Student: The target is a bacterial ankyrin repeat protein: MAQENPYLLHILIRNLNQDNLEGSLEKIRKLLEKSPNCVNRQDETGNTPLHYLAGLQPHKPGPRITVFASPVKTRRGVHPDDLQNLASELITTHGADPNLKNKTGLLPVDLLSSDSVEFNKILSSPPNSPPRSPISASA

The starting minibinder is: PSEDDLELLATVASNLRDAGDAVADATREVAASGGRSQDDLYYLAAATHNFEILHDDLEMMLERVNQ

Backbone model:
Amino acid sequence: MAQENPYLLHILIRNLNQDNLEGSLEKIRKLLEKSPNCVNRQDETGNTPLHYLAGLQPHKPGPRITVFASPVKTRRGVHPDDLQNLASELITTHGADPNLKNKTGLLPVDLLSSDSVEFNKILSSPPNSPPRSPISASA
Amino acid sequence: PSEDDLELLATVASNLRDAGDAVADATREVAASGGRSQDDLYYLAAATHNFEILHDDLEMMLERVNQ
């Protein structure tokens, strides 16, 4: 059954906090089983759910690149390891594409703080594991 | 309305309250700097935008629950 609101996943991601994390993960998984097409849906700003997930981390002052992300002075949030685990699950299990650009030309990885090496690696990989082609690389 | 939708509605409402507190805090910082800190003005604008987004989320969830 398709959801009436195509952006329910975006709302679920935007409203994560540490207190509701386990319940929200369960709702996310149920939604993606019923409506897997929503994982890569782009809203009016071109943001996918991965864009909003990357934007949940605290931000340093800098270029004005985020339309959503919490200011540095807002301290509520999900632990970075849990955000990384969810991003990996969305990509590997649900087919989320980390290479979709929003309307300002930004990838989800572009919305991360510079402090998250592992999260950066997760969001910088191609979808669905890179090809294993050592012959192409060598020759 | 489903229990999952009611739980999400409550979550959005709680997050909106926190976003309102963030706007109030950012406003106090702007007032404390006399409007002279560009960082404080930036954070007030960002907090206000975040509040507007969560308010829209609340409205969507209210519409969904009332179906």
């Amino acid at each position: 059954m398709a959801q009436e609101n195509p952006y329910l996943l975006h709302i679920l991601i935007r409203n994560l906090n540490q207190d509701n994390l386990e319940g929200s993960l369960e709702k996310i998984r149920k939604l993606l089983e019923k409506s897997p097409n929503c994982v890569n849906r782009q809203d009016e700003t071109g943001n996918t759910p991965l864009h909003y997930l990357a934007g949940l981390q605290p931000h340093k002052p800098g270029p004005r690149i985020t339309v959503f992300a919490s200011p540095v002075k807002t301290r509520r949030g999900v632990h970075p390891d849990d955000l990384q685990n969810l991003a990996s699950e969305l990509i590997t299990t649900h087919g989320a594409d980390p290479n979709l650009k929003n309307k300002t030309g930004l990838l989800p990885v572009d919305l991360l703080s510079s402090d998250s090496v592992e999260f950066n690696k997760i969001l910088s990989s191609p979808p669905n594991s890179p090809p294993r082609s050592p012959i192409s690389a060598s020759a | 309305p489903s229990e999952d939708d009611l739980e999400l509605l409550a979550t959005v409402a709680s997050n909106l309250r926190d976003a309102g507190d963030a706007v109030a805090d950012a406003t106090r910082e702007v007032a404390a700097s006399g409007g002279r800190s560009q960082d404080d003005l930036y954070y007030l604008a960002a907090a206000t935008h975040n509040f507007e987004i969560l308010h829209d989320d609340l409205e969507m969830m209210l519409e969904r629950v009332n179906q």

Tutor: Every structure and change in binding here is a prediction, not a measurement.

Student: The first round pairs H49L with N50Y on the binder's second helix. H49 hydrogen-bonds to the backbone of target V67, and N50 grazes target F68. Does this make a better binder?

Tutor: Yes, a far better one by prediction, so it becomes the template, the design we build on. L49 only brushes target I65 and V67, but Y50 lies against target F68, S70 and P71. An aromatic ring probably covers that loop better, though this round cannot separate the replacements.

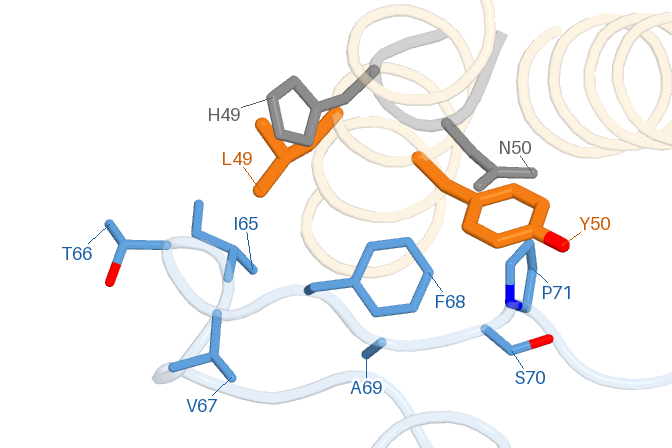
H49L and N50Y by the target's I65–P71 loop, with old side chains gray, new ones orange and target residues blue. Dashes in these pictures mark polar contacts in a single prediction; the description keeps to bonds found in a majority of the models.

Student: Next come D25E, Y43E and M60T. D25, on the first helix, has no steady partner, Y43 meets target P61 and P71, and M60 meets target N5 and I11. Would binding be weaker or stronger?

Tutor: Stronger, the prediction says, and all three join the template. E25 just reaches target K73, E43 skims target H59 and P61, and T60 keeps target I11. Acidic side chains may suit this lysine- and arginine-bearing loop, but no single replacement can take the credit.

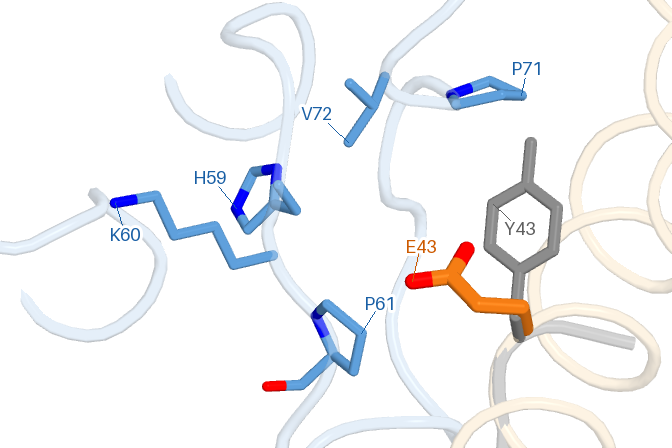
Y43E near target H59, P61 and P71.

Student: Binder D57 touches target I11, forms a salt bridge with target R14 and hydrogen-bonds to target N15. How would D57W fare?

Tutor: Far worse than the template, by prediction. The variant cannot be placed reliably on the target. Tryptophan presumably sacrifices the charge pairing and crowds a polar site.

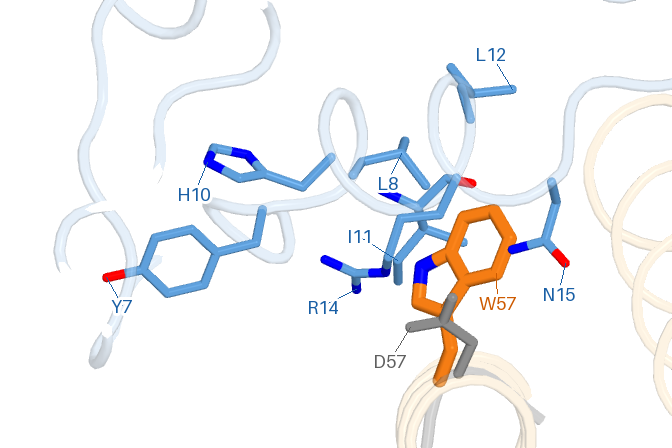
D57W laid onto the template's pose, near target I11, R14 and N15.

Student: Suppose D57Q alters that same site, while A45L replaces an alanine that grazes target I65. Would the binder hold on more firmly?

Tutor: No, its predicted hold is much weaker, again without a dependable pose. Glutamine can hydrogen-bond but lacks the charge to pair with target R14. That may matter, as may the added bulk at binder position 45.

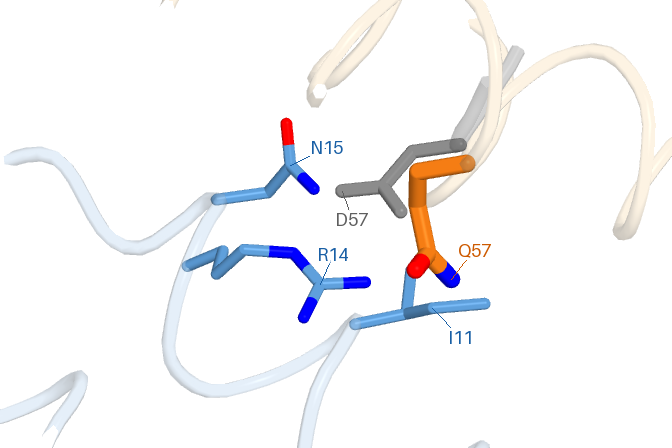
D57Q laid onto the template's pose, beside target I11, R14 and N15.

Student: In the template, L49 rests on target T66 and M61 on target I11. Does L49A with M61I strengthen binding?

Tutor: No, predicted binding weakens. I61 still meets target I11, but A49 has no steady partner, and binder Y42 loses target P61. Reduced packing along the loop is a plausible cause, though either replacement could contribute.

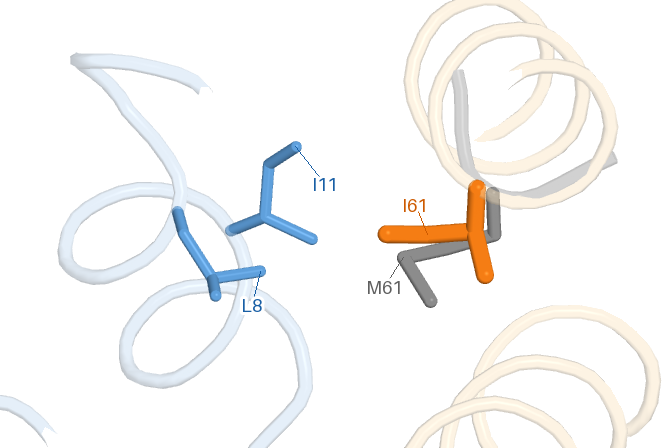
M61I beside target L8 and I11.

Student: Binder V12 touches target N15, binder N15 hydrogen-bonds to target N15 and N17, and binder M61 meets target I11. Could V12Y, N15Q and M61K weaken the interaction?

Tutor: Yes, they are expected to weaken it greatly, and no clear pose emerges. Larger side chains may disrupt the closely spaced hydrogen bonds, while lysine brings charge to a nonpolar contact.

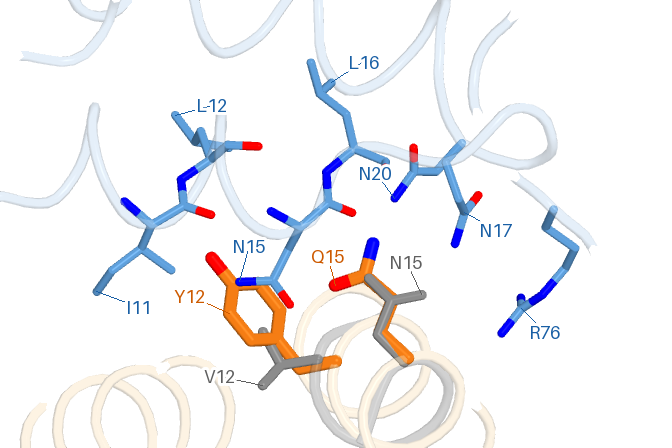
V12Y and N15Q laid onto the template's pose, near target N15 and N17.

Student: Binder Y50 covers target F68, S70 and P71. Does Y50D make a better binder?

Tutor: No, a worse one, as modelled. D50 forms a salt bridge with target R76, but the ring's packing is gone, and binder S14 and D18 lose their bonds to that arginine. The new charge pair seems a poor trade.

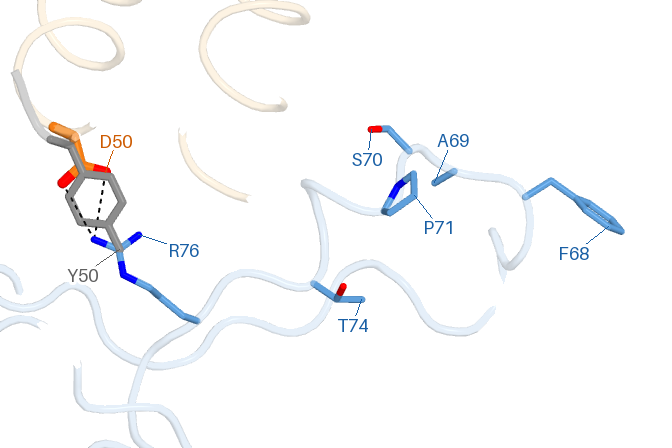
Y50D among target F68, S70, P71 and R76.

Student: On the binder's first helix, L8 sits against target L12 and D18 pairs with target R76. Would L8T with D18Y bind more weakly or more strongly?

Tutor: Much more weakly, by prediction, with no trustworthy placement. The pair probably removes both a hydrophobic contact and a salt bridge, and their shares are unknown.

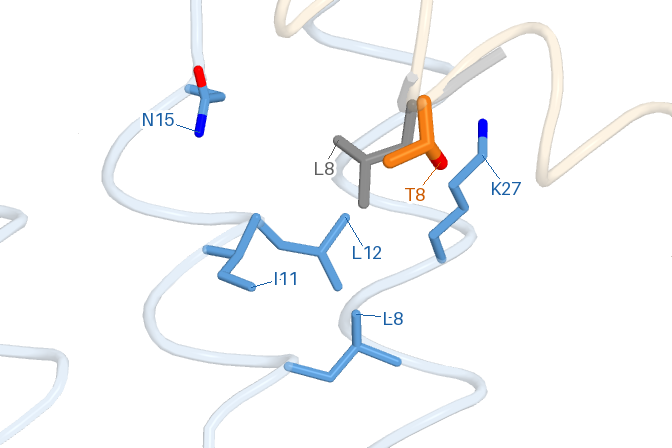
L8T laid onto the template's pose, near target I11, L12 and K27.

Student: Binder A45 only skims target I65. How would A45N alone fare?

Tutor: It is computed to fare far worse. N45 finds no steady partner, binder Y42 loses target P61 and G62, and binder Y50 loses target S70, although binder L8 gains target I11. A larger, polar residue may disturb how the loop settles against the helix.

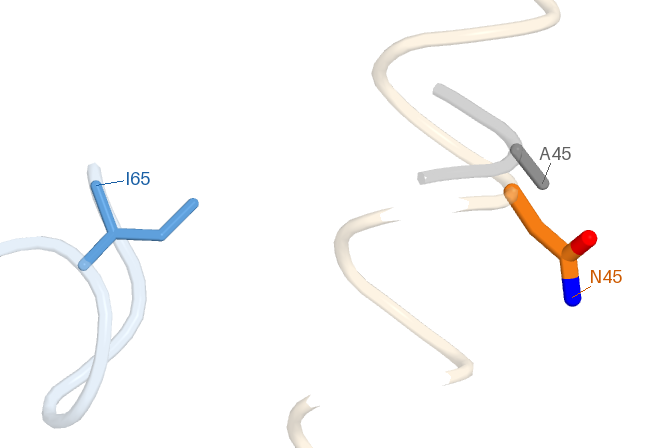
A45N beside target I65.

Student: Binder Y42 lies against target P61 and G62, and Y50 against target F68, S70 and P71. With Y42D and Y50N, would the hold be firmer?

Tutor: No, far looser in the prediction. D42 merely brushes target G62, P63 and R64, and N50 target A69 and P71. Hydrogen bonds to target R76 and N17 also vanish. Small polar groups apparently cannot stand in for these rings.

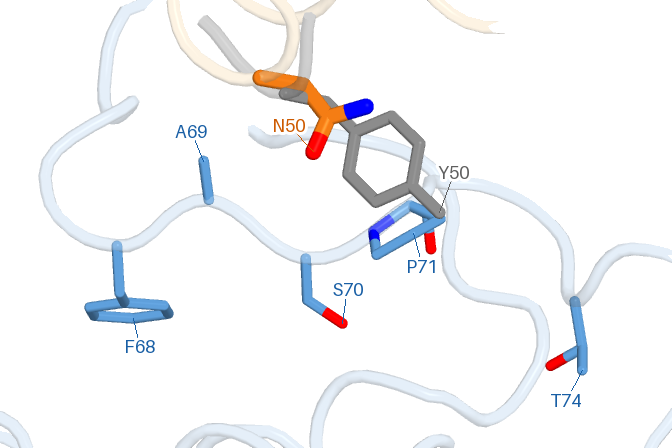
Y50N near target F68, A69 and P71.

Student: Binder E25 lightly touches target K73, and E43 target H59 and P61. Does E25K with E43R strengthen binding?

Tutor: No, predicted binding falls sharply. Neither new residue keeps a steady contact, and binder D4 loses its salt bridge to target K30. Repulsion from the positively charged loop is a reasonable explanation.

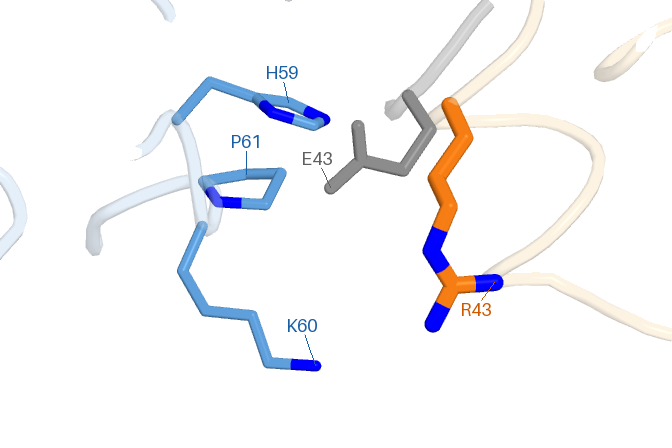
E43R near target H59, K60 and P61.

Student: Binder A22 rests on target P71, and M61 on target I11. Could A22E with M61Q weaken the interaction?

Tutor: Yes, severely, as modelled. The binder shifts, with E22 meeting target R75 and Q61 only grazing target L8, while binder S14 loses target R76. Both positions may prefer nonpolar side chains, though their effects are entangled.

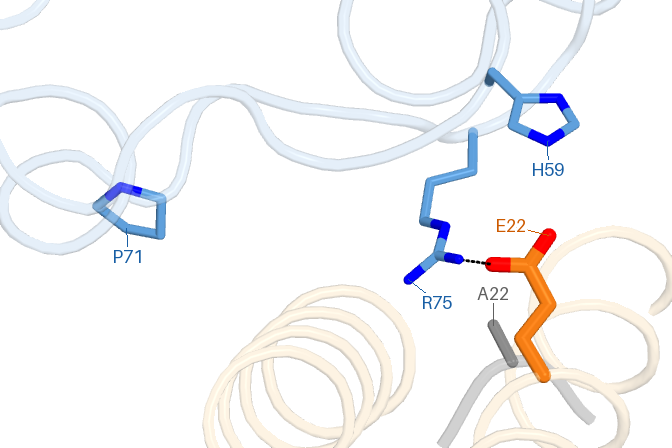
A22E near target H59, P71 and R75.

Student: Binder I53, on the second helix, touches target R14 and F68. Does I53Y make a better binder?

Tutor: Yes, the prediction improves, and this becomes the template. Y53 keeps both partners and adds target Y52. Its longer ring probably fills space between the target's helices and loop.

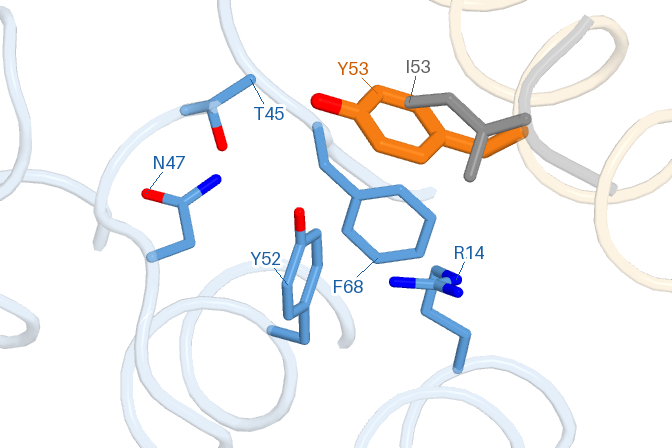
I53Y among target R14, Y52 and F68.

Student: Binder E7 forms a salt bridge with target K27, and D39 touches target P61. Would E7D with D39E be weaker or stronger?

Tutor: Probably neither; predicted binding is roughly equal, so the template stays. D7 keeps the salt bridge, E39 skims target P61, and binder A47 loses target P71. Preserving both charges may explain the tolerance.

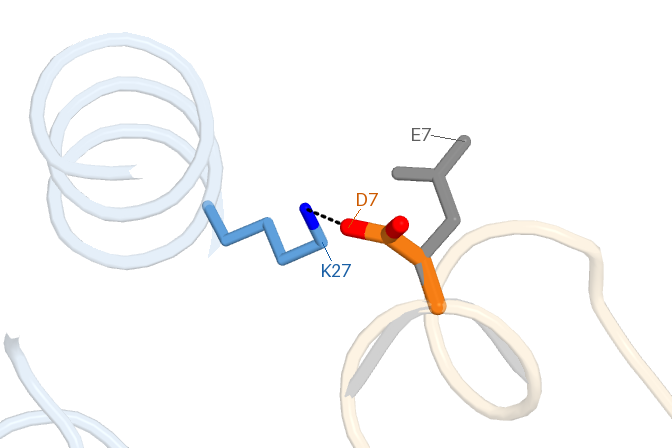
E7D beside target K27.

Student: Binder Y53 meets target R14, Y52 and F68, while D57 engages target I11, R14 and N15. How would Y53W with D57W fare?

Tutor: Far worse than the template, by prediction, with no reliable pose. D57W is already damaging alone, so this round says little about tryptophan at position 53.

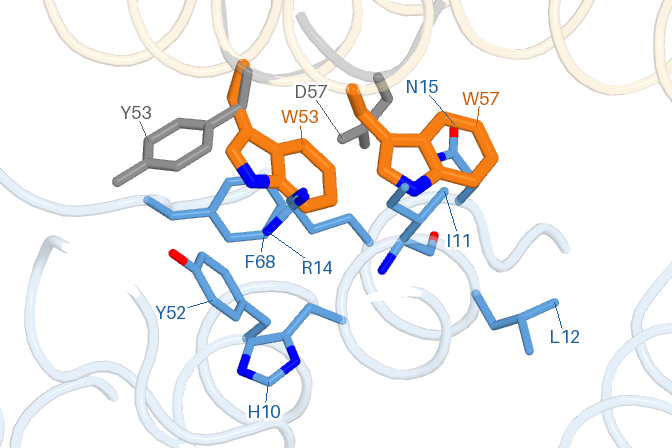
Y53W and D57W laid onto the template's pose, near target R14, N15, Y52 and F68.

Student: Binder E43 now lies against target P61, P71 and V72, hydrogen-bonding to that valine's backbone. Would E43L hold on more firmly?

Tutor: No, the expected hold is less firm. L43 only brushes target P71. Leucine's side chain cannot hydrogen-bond, which may be why it fails to settle into the loop.

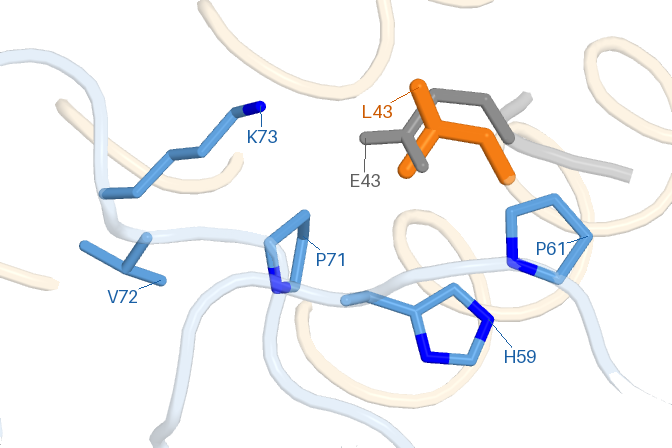
E43L near target P61, P71 and V72.

Student: Which design comes out best overall?

Tutor: The template carrying D25E, Y43E, H49L, N50Y, I53Y and M60T. It has a confidently modelled interface and is predicted to bind far better than the start: PSEDDLELLATVASNLRDAGDAVAEATREVAASGGRSQDDLYELAAATLYFEYLHDDLETMLERVNQ

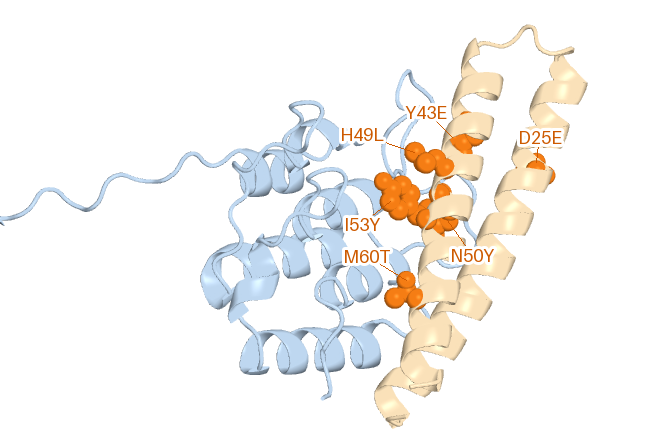
The final complex, with the target pale blue, the binder pale orange and side chains that differ from the start as orange spheres.

Student: What does this target want from a binder?

Tutor: The predictions favor tyrosines at binder positions 50 and 53, around target F68, aspartate at 57 facing target R14 and N15, glutamate at 43 by target V72, and a small alanine at 45. Single replacements support each choice.

Combined replacements suggest, less firmly, keeping binder L8, V12, A22, Y42, L49 and M61 for packing, binder N15 for hydrogen bonds, and binder D18 and E25 opposite target R76 and K73. Either acid seems acceptable at binder positions 7 and 39. The predictions disfavor tryptophan at 57, small polar residues at 50, asparagine at 45, leucine at 43, and added positive charges facing the target's basic loop.